Biochemist: The target is the bacterial addiction module toxin RelE: MYRIVLSKEASKYYRKADKATQKRLDNALDRLSSNPFDTQHYDIKRLHEPLKGLWRFRVGKLRVIYRVEKKVMQVQIVTICSRGEAY

The starting design is a 69-residue minibinder: MKLEDLQSVEIGENKVILYLKDNGKDITVEVPFKGKKEDEDGEVNVAFTYKGVEFLAVAFKDIKKVVEL

Computed backbone of the complex, before any changes:
Amino acid sequence: MYRIVLSKEASKYYRKADKATQKRLDNALDRLSSNPFDTQHYDIKRLHEPLKGLWRFRVGKLRVIYRVEKKVMQVQIVTICSRGEAY
Amino acid sequence: MKLEDLQSVEIGENKVILYLKDNGKDITVEVPFKGKKEDEDGEVNVAFTYKGVEFLAVAFKDIKKVVEL
Repeated sequence: MYRIVLSKEASKYYRKADKATQKRLDNALDRLSSNPFDTQHYDIKRLHEPLKGLWRFRVGKLRVIYRVEKKVMQVQIVTICSRGEAY
Repeated sequence: MKLEDLQSVEIGENKVILYLKDNGKDITVEVPFKGKKEDEDGEVNVAFTYKGVEFLAVAFKDIKKVVEL
């Protein structure tokens, strides 16, 4: 299983999120811990860049952007954002 | 360094143009782009380097965000 590490920005997002969003994030991060490359069962996509090996996991309105350090079995969460936050 | 909120994004023919603020000053960053910067929902995720620091710009619908990597 991969260890989840949150960036400063991702940690701040998590702490400020409401309980329902935190619960959805907990579930999403557990899925990444189990398999951060499961593009077949989840809306996971490698962001196509020469730049950084970034991935995106979409869960409903949530987007989790991360890197994987396979040598140390680590998923590094870069940022978390949510679509459609305002009414 | 204080790279502020992403103001707007332009999708050019072979580049993405990011309009940002650096300590209140308007700046422009152009990032080479081949085809697939925008997914089917119009989401744009662009990594770039500015003054030796790496960032990620995220733009879709009502969200415009830049974060340090």

What does the site look like?

Structural biologist: RelE presents a basic patch, including K45, R56, R58, R63 and R83, and a hydrophobic surface formed by L47, L51, L54, I65 and V78. Every structure and binding effect we discuss is computed by a predictive model, not measured.

Biochemist: Binder A47, on strand 5, rests against target L51. Would A47->Y strengthen the grip?

Structural biologist: No, it weakens the predicted grip, so the starting design remains the parent, the best design so far. The variant cannot be placed reliably; tyrosine may be too bulky here.

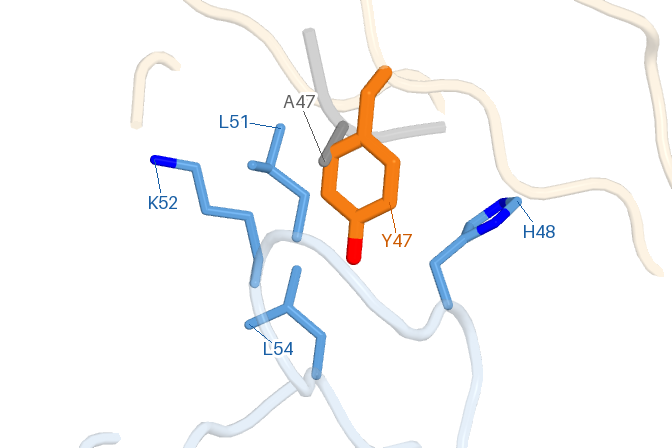
A47->Y near target H48, L51, K52 and L54, with the old side chain gray, the new one orange and target residues blue. Each close-up shows one of several predicted models, with close polar atoms joined by dashes; the discussion ignores those that don't recur across predictions.

Biochemist: On strand 4, binder K37 forms a salt bridge with target E49; on strand 5, E43 bridges target R56 and R63. Your best estimate for K37->W with E43->D?

Structural biologist: Binding weakens, by this estimate. No dependable pose emerges. Disturbed salt bridges could be responsible, but I cannot separate the substitutions.

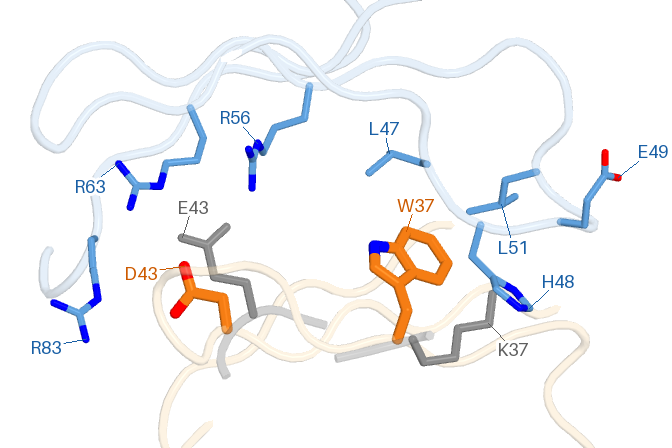
K37->W and E43->D, with target E49, R56 and R63.

Biochemist: Binder K65, on strand 7, hydrogen-bonds to target T79 and the I80 backbone. Is E43->D with K65->Q a gain or a loss?

Structural biologist: A predicted loss, with uncertain docking. Both side chains get shorter and might fall short of their partners.

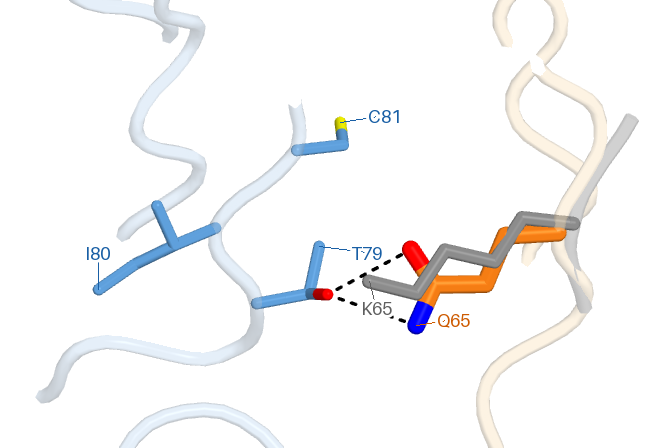
K65->Q beside target T79, I80 and C81.

Biochemist: On strand 6, binder F60 lies against target R63 and R83; on strand 7, I63 also meets that R83. How would you categorise E43->R, F60->V and I63->N together?

Structural biologist: Affinity-reducing, as modelled. The pose is unresolved, but arginine probably faces repulsion from the target arginines that paired with glutamate, while the other substitutions remove nonpolar surface.

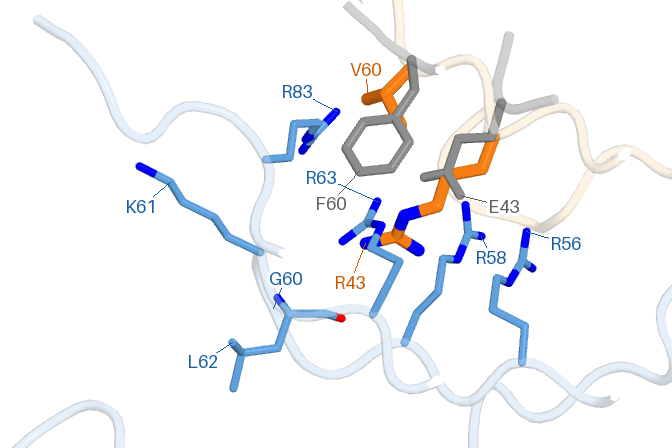
E43->R and F60->V laid onto the parent's pose, near target R56, R63 and R83.

Biochemist: Binder N45, on strand 5, touches target L47, and loop residue K61 lies against the like-charged target R83. Would N45->L with K61->W tighten the grip?

Structural biologist: No, predicted binding stays roughly where it was, and the parent stands. The leucine reaches target L47, L51 and I65, and the tryptophan lies on target R83. However, binder E54 loses target K52 and binder L56 loses target L54, perhaps cancelling the benefit.

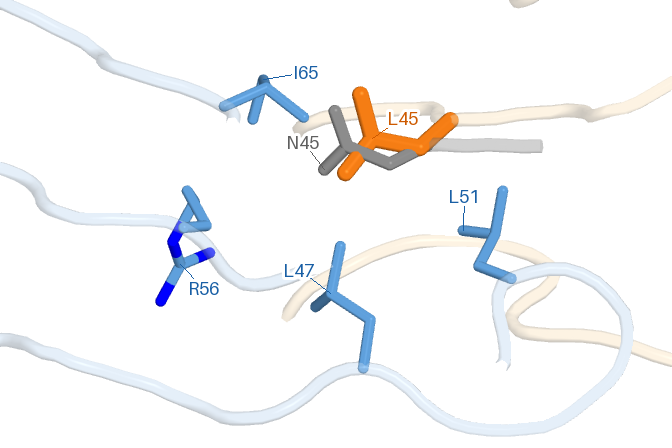
N45->L among target L47, L51, R56 and I65.

Biochemist: Binder E54, on strand 6, pairs with target K52. Binder A47 touches target L51, while its neighbour F48 has no steady partner. Your estimate for A47->E, F48->R and E54->L?

Structural biologist: Binding weakens greatly, by this estimate, and no trustworthy complex forms. A charge beside a target leucine, a lost salt bridge or a disturbed binder fold could each contribute.

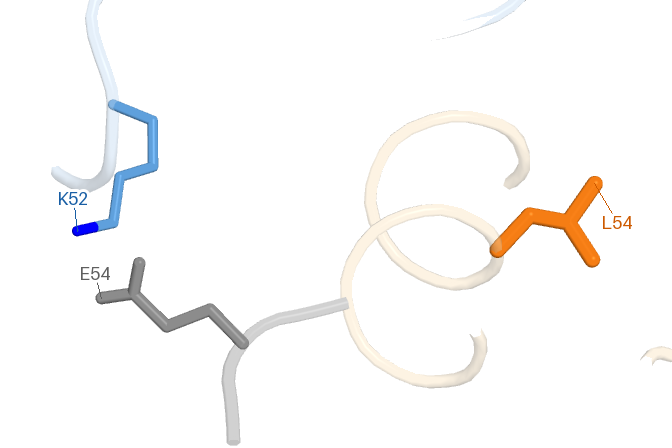
E54->L laid onto the parent's pose, beside target K52.

Biochemist: Binder D39, on strand 4, bridges target R56 and R58, and loop residue D41 shares that R58. Is D39->E with D41->L and E54->S a gain or a loss?

Structural biologist: Seemingly a loss, in the prediction. Without a reliable pose, I can only suggest that removing two acids suits this basic surface poorly.

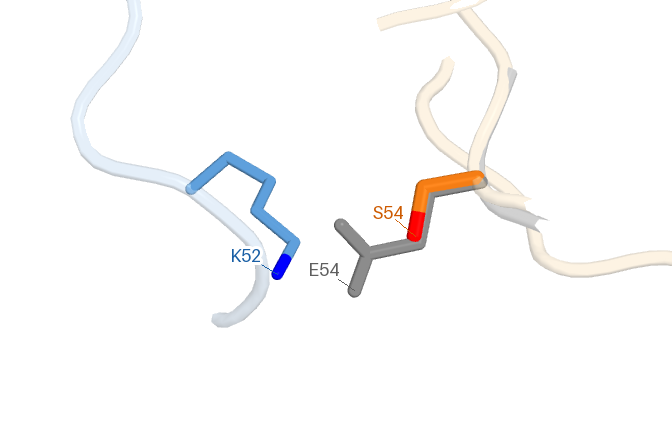
E54->S laid onto the parent's pose, beside target K52.

Biochemist: How would you categorise E43->D, N45->Y and K65->Q, at the positions facing the target's arginines, L47 and T79, respectively?

Structural biologist: Affinity-reducing, as computed, with no settled placement. E43->D with K65->Q already fares worse without tyrosine, so this round says little about the tyrosine itself.

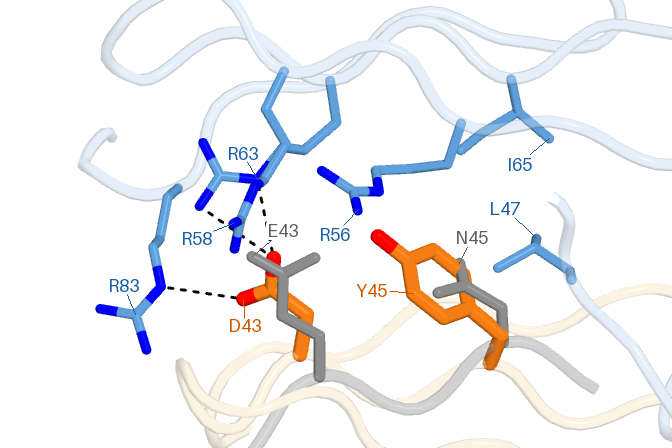
N45->Y and E43->D, with target L47, R56, R63 and I65.

Biochemist: Binder L56, on strand 6, nestles against target L54 and I65. Would L56->S strengthen the grip?

Structural biologist: No, the modelled grip weakens and the docking becomes uncertain. Small, polar serine probably leaves that hydrophobic patch uncovered.

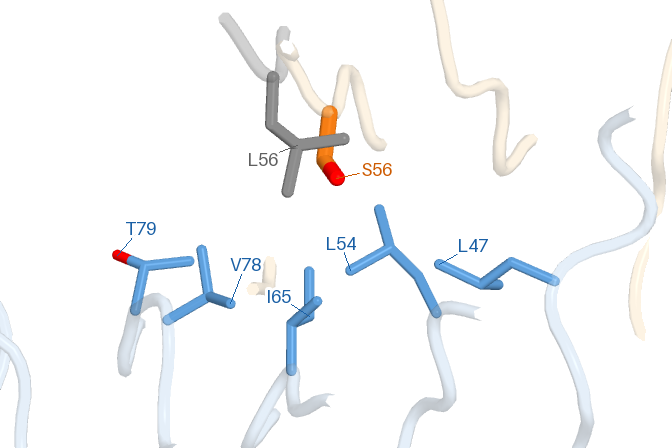
L56->S laid onto the parent's pose, near target L54, I65 and V78.

Biochemist: Binder V44, on strand 5, has no lasting target contact. Does V44->I strengthen, weaken or preserve binding?

Structural biologist: Preserves it, by this estimate, so the parent stays. Isoleucine finds no partner either. Binder D39 picks up a salt bridge to target K45, without evident benefit.

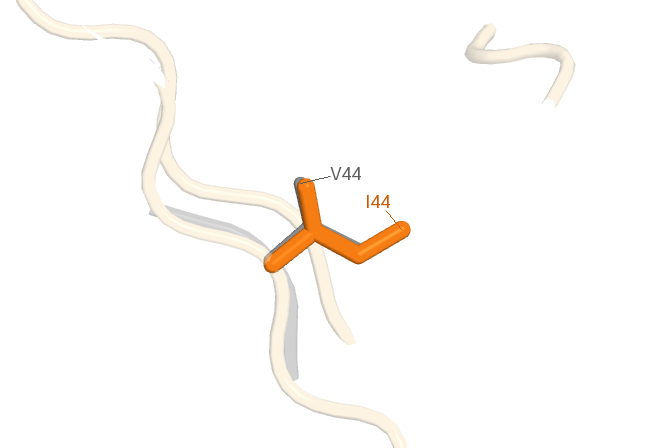
V44->I, with no target residue close enough to draw.

Biochemist: Binder E43 pairs with target R56 and R63, binder F60 covers target R63 and R83, and binder K61 adjoins that R83. Are E43->D, F60->I and K61->G together a gain or a loss?

Structural biologist: A predicted gain, and this becomes the parent. The aspartate bridges target R63 and R83, the isoleucine contacts both plus target C81, and the glycine only grazes R83. Binder E40 also gains target K45, while binder E54 loses target K52. Removing a positive charge beside the arginines plausibly helps, though no substitution is isolated. E43->D also appears in losing variants, so its company seems to matter.

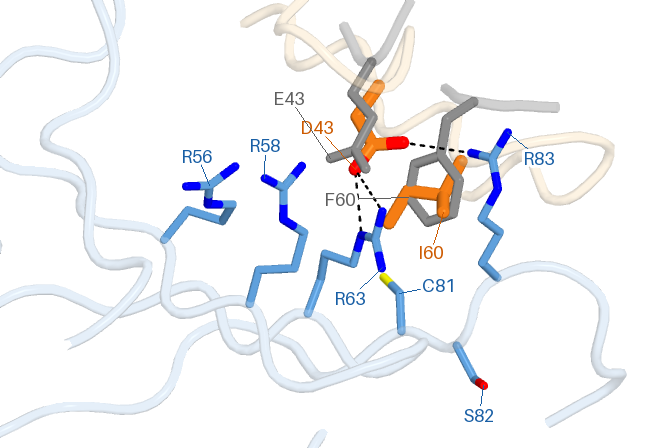
F60->I and E43->D, with target R56, R63, C81 and R83.

Biochemist: In this parent, binder L56 touches target I65. How would you categorise L56->I?

Structural biologist: Affinity-reducing, by prediction. Isoleucine meets target L51 instead, and binder I63 and V67 lose target Y87 and E9, respectively. Since serine also fares worse, leucine's shape probably matters along with its hydrophobicity.

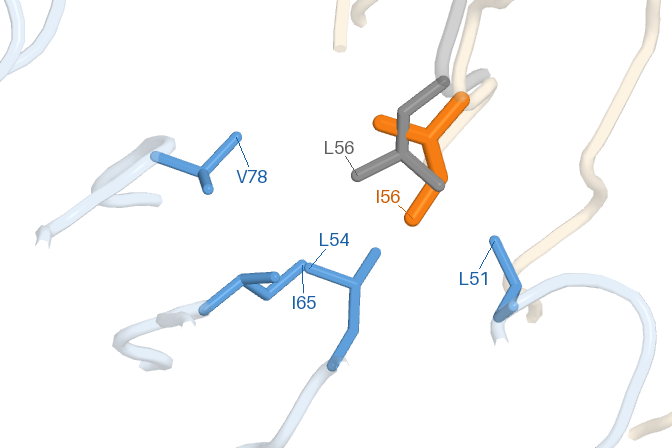
L56->I among target L51, L54, I65 and V78.

Biochemist: On strand 4, binder K34 has no steady partner, and K37 now leans on target H48. Would K34->D with K37->W strengthen the grip?

Structural biologist: Yes, it strengthens predicted binding, and both carry forward. Tryptophan spreads across target K45, L47, H48 and R56, while aspartate just brushes target P50. Binder D39 gains a bridge to target R58, although some packing against target L51 and I65 is lost. The broad ring may supply the gain, but it also features in an earlier losing pair and is never tried alone.

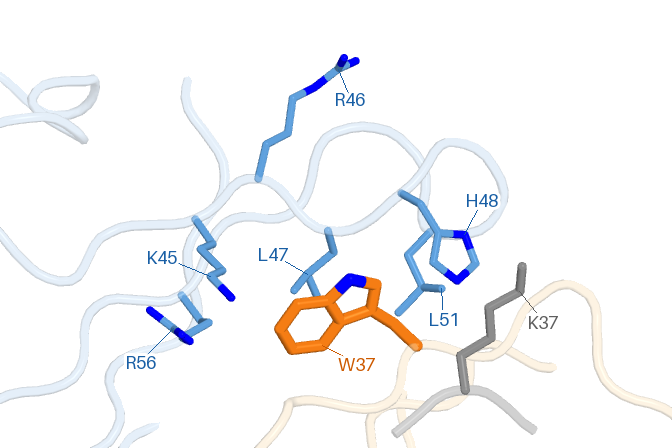
K37->W, with the old binder laid onto the new pose, near target K45, L47, H48 and R56.

Biochemist: Binder G35, on strand 4, skims target P50 and L51; binder V67, on strand 7, contacts target E9 and T79. Your estimate for G35->A with V67->L?

Structural biologist: Binding weakens sharply, by this estimate, leaving no credible pose. Both substitutions add bulk where space may be tight, and either could be responsible.

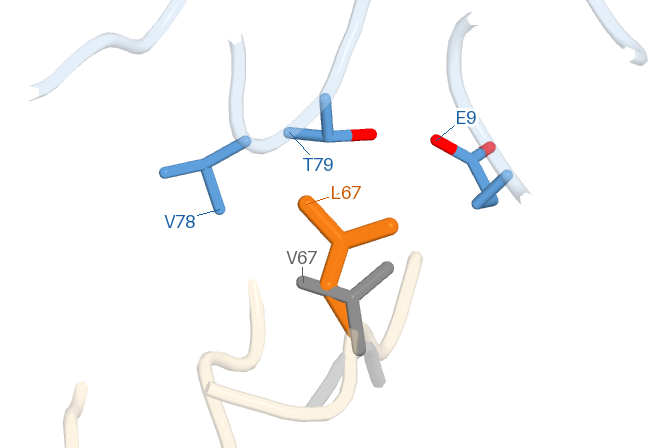
V67->L laid onto the parent's pose, near target E9, V78 and T79.

Biochemist: Binder S8, on strand 1, makes no regular contact with RelE. Is S8->K a gain or a loss?

Structural biologist: Seemingly neither; the prediction is a wash, and the parent is unchanged. Binder D41 gains contact with target R83, but the lysine is probably too remote to matter.

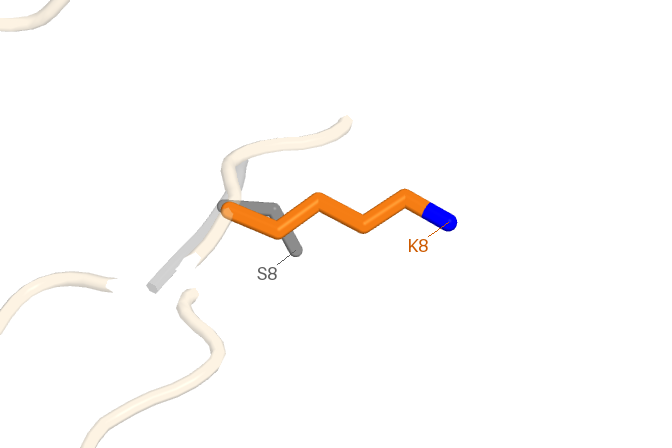
S8->K, with no target residue near enough to show.

Biochemist: Binder A47 now only grazes target L51, while loop residue D62 and strand 7's E68 lack steady partners. How would you categorise A47->I, D62->N and E68->F?

Structural biologist: Affinity-enhancing, as modelled, giving a new parent. Isoleucine reaches target H48, K52 and L54, asparagine remains unengaged, and phenylalanine brushes target V78. Binder L69 adds a backbone hydrogen bond to target R67. Isoleucine may fill space that alanine leaves open, without tyrosine's bulk or glutamate's charge, but the credit belongs to the trio.

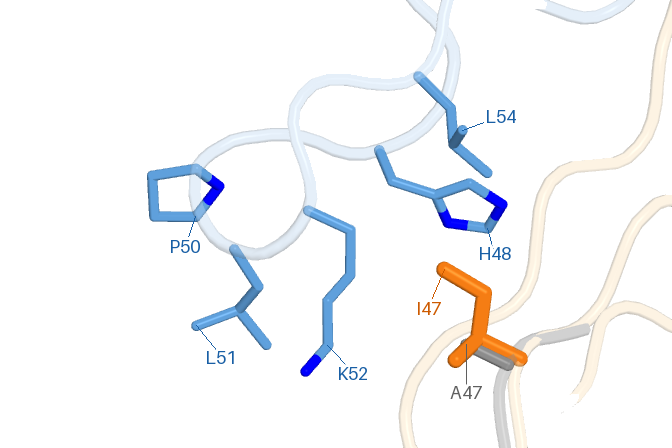
A47->I among target H48, L51, K52 and L54.

Biochemist: Binder I63 now makes only glancing contact with target S82. Would I63->L strengthen the grip?

Structural biologist: Yes, computed binding strengthens, and the substitution is kept. Leucine settles against target C81. Moving the branch farther from the backbone probably improves the fit.

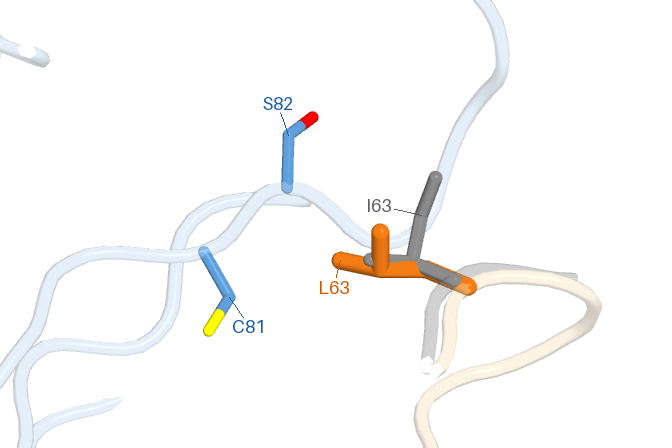
I63->L beside target C81 and S82.

Biochemist: Which design comes out best overall?

Structural biologist: That one, predicted to bind far better than the start: MKLEDLQSVEIGENKVILYLKDNGKDITVEVPFDGKWEDEDGDVNVIFTYKGVEFLAVAIGNLKKVVFL

It carries K34->D, K37->W, E43->D, A47->I, F60->I, K61->G, D62->N, I63->L and E68->F.

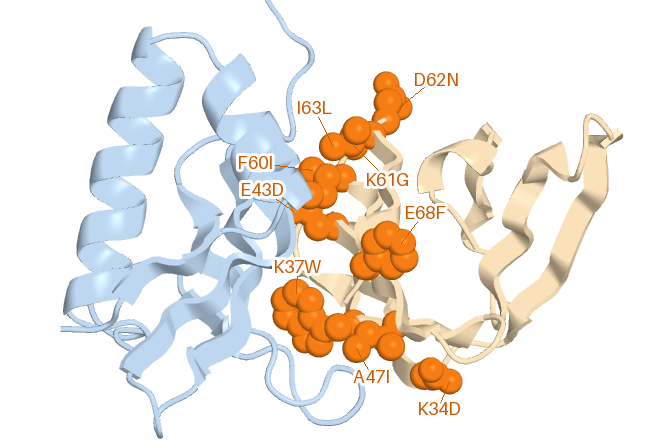
The final complex, with the target pale blue, the binder pale orange and side chains that differ from the start as orange spheres.

Biochemist: So what does RelE want from a binder?

Structural biologist: The predictions favor an acidic cluster, binder D39, E40, D41 and D43, facing target K45, R56, R58, R63 and R83.

Alongside it, they favor well-fitted hydrophobic side chains. In the final complex, binder W37 covers target K45, L47 and L51; binder I47 meets target L51 and L54; binder L56 rests on target I65; and binder V58, I60 and L63 gather around target C81. Binder K65 adds a salt bridge to target E9 and hydrogen bonds to target T79 and I80. Single substitutions support leucine at binder positions 56 and 63, whereas most other preferences rest on combinations.

The predictions disfavor serine or isoleucine at binder position 56, tyrosine at 47, and enlarging G35 and V67 together. Less directly, they argue against stripping acids from the interface or placing positive charge opposite the target's arginines.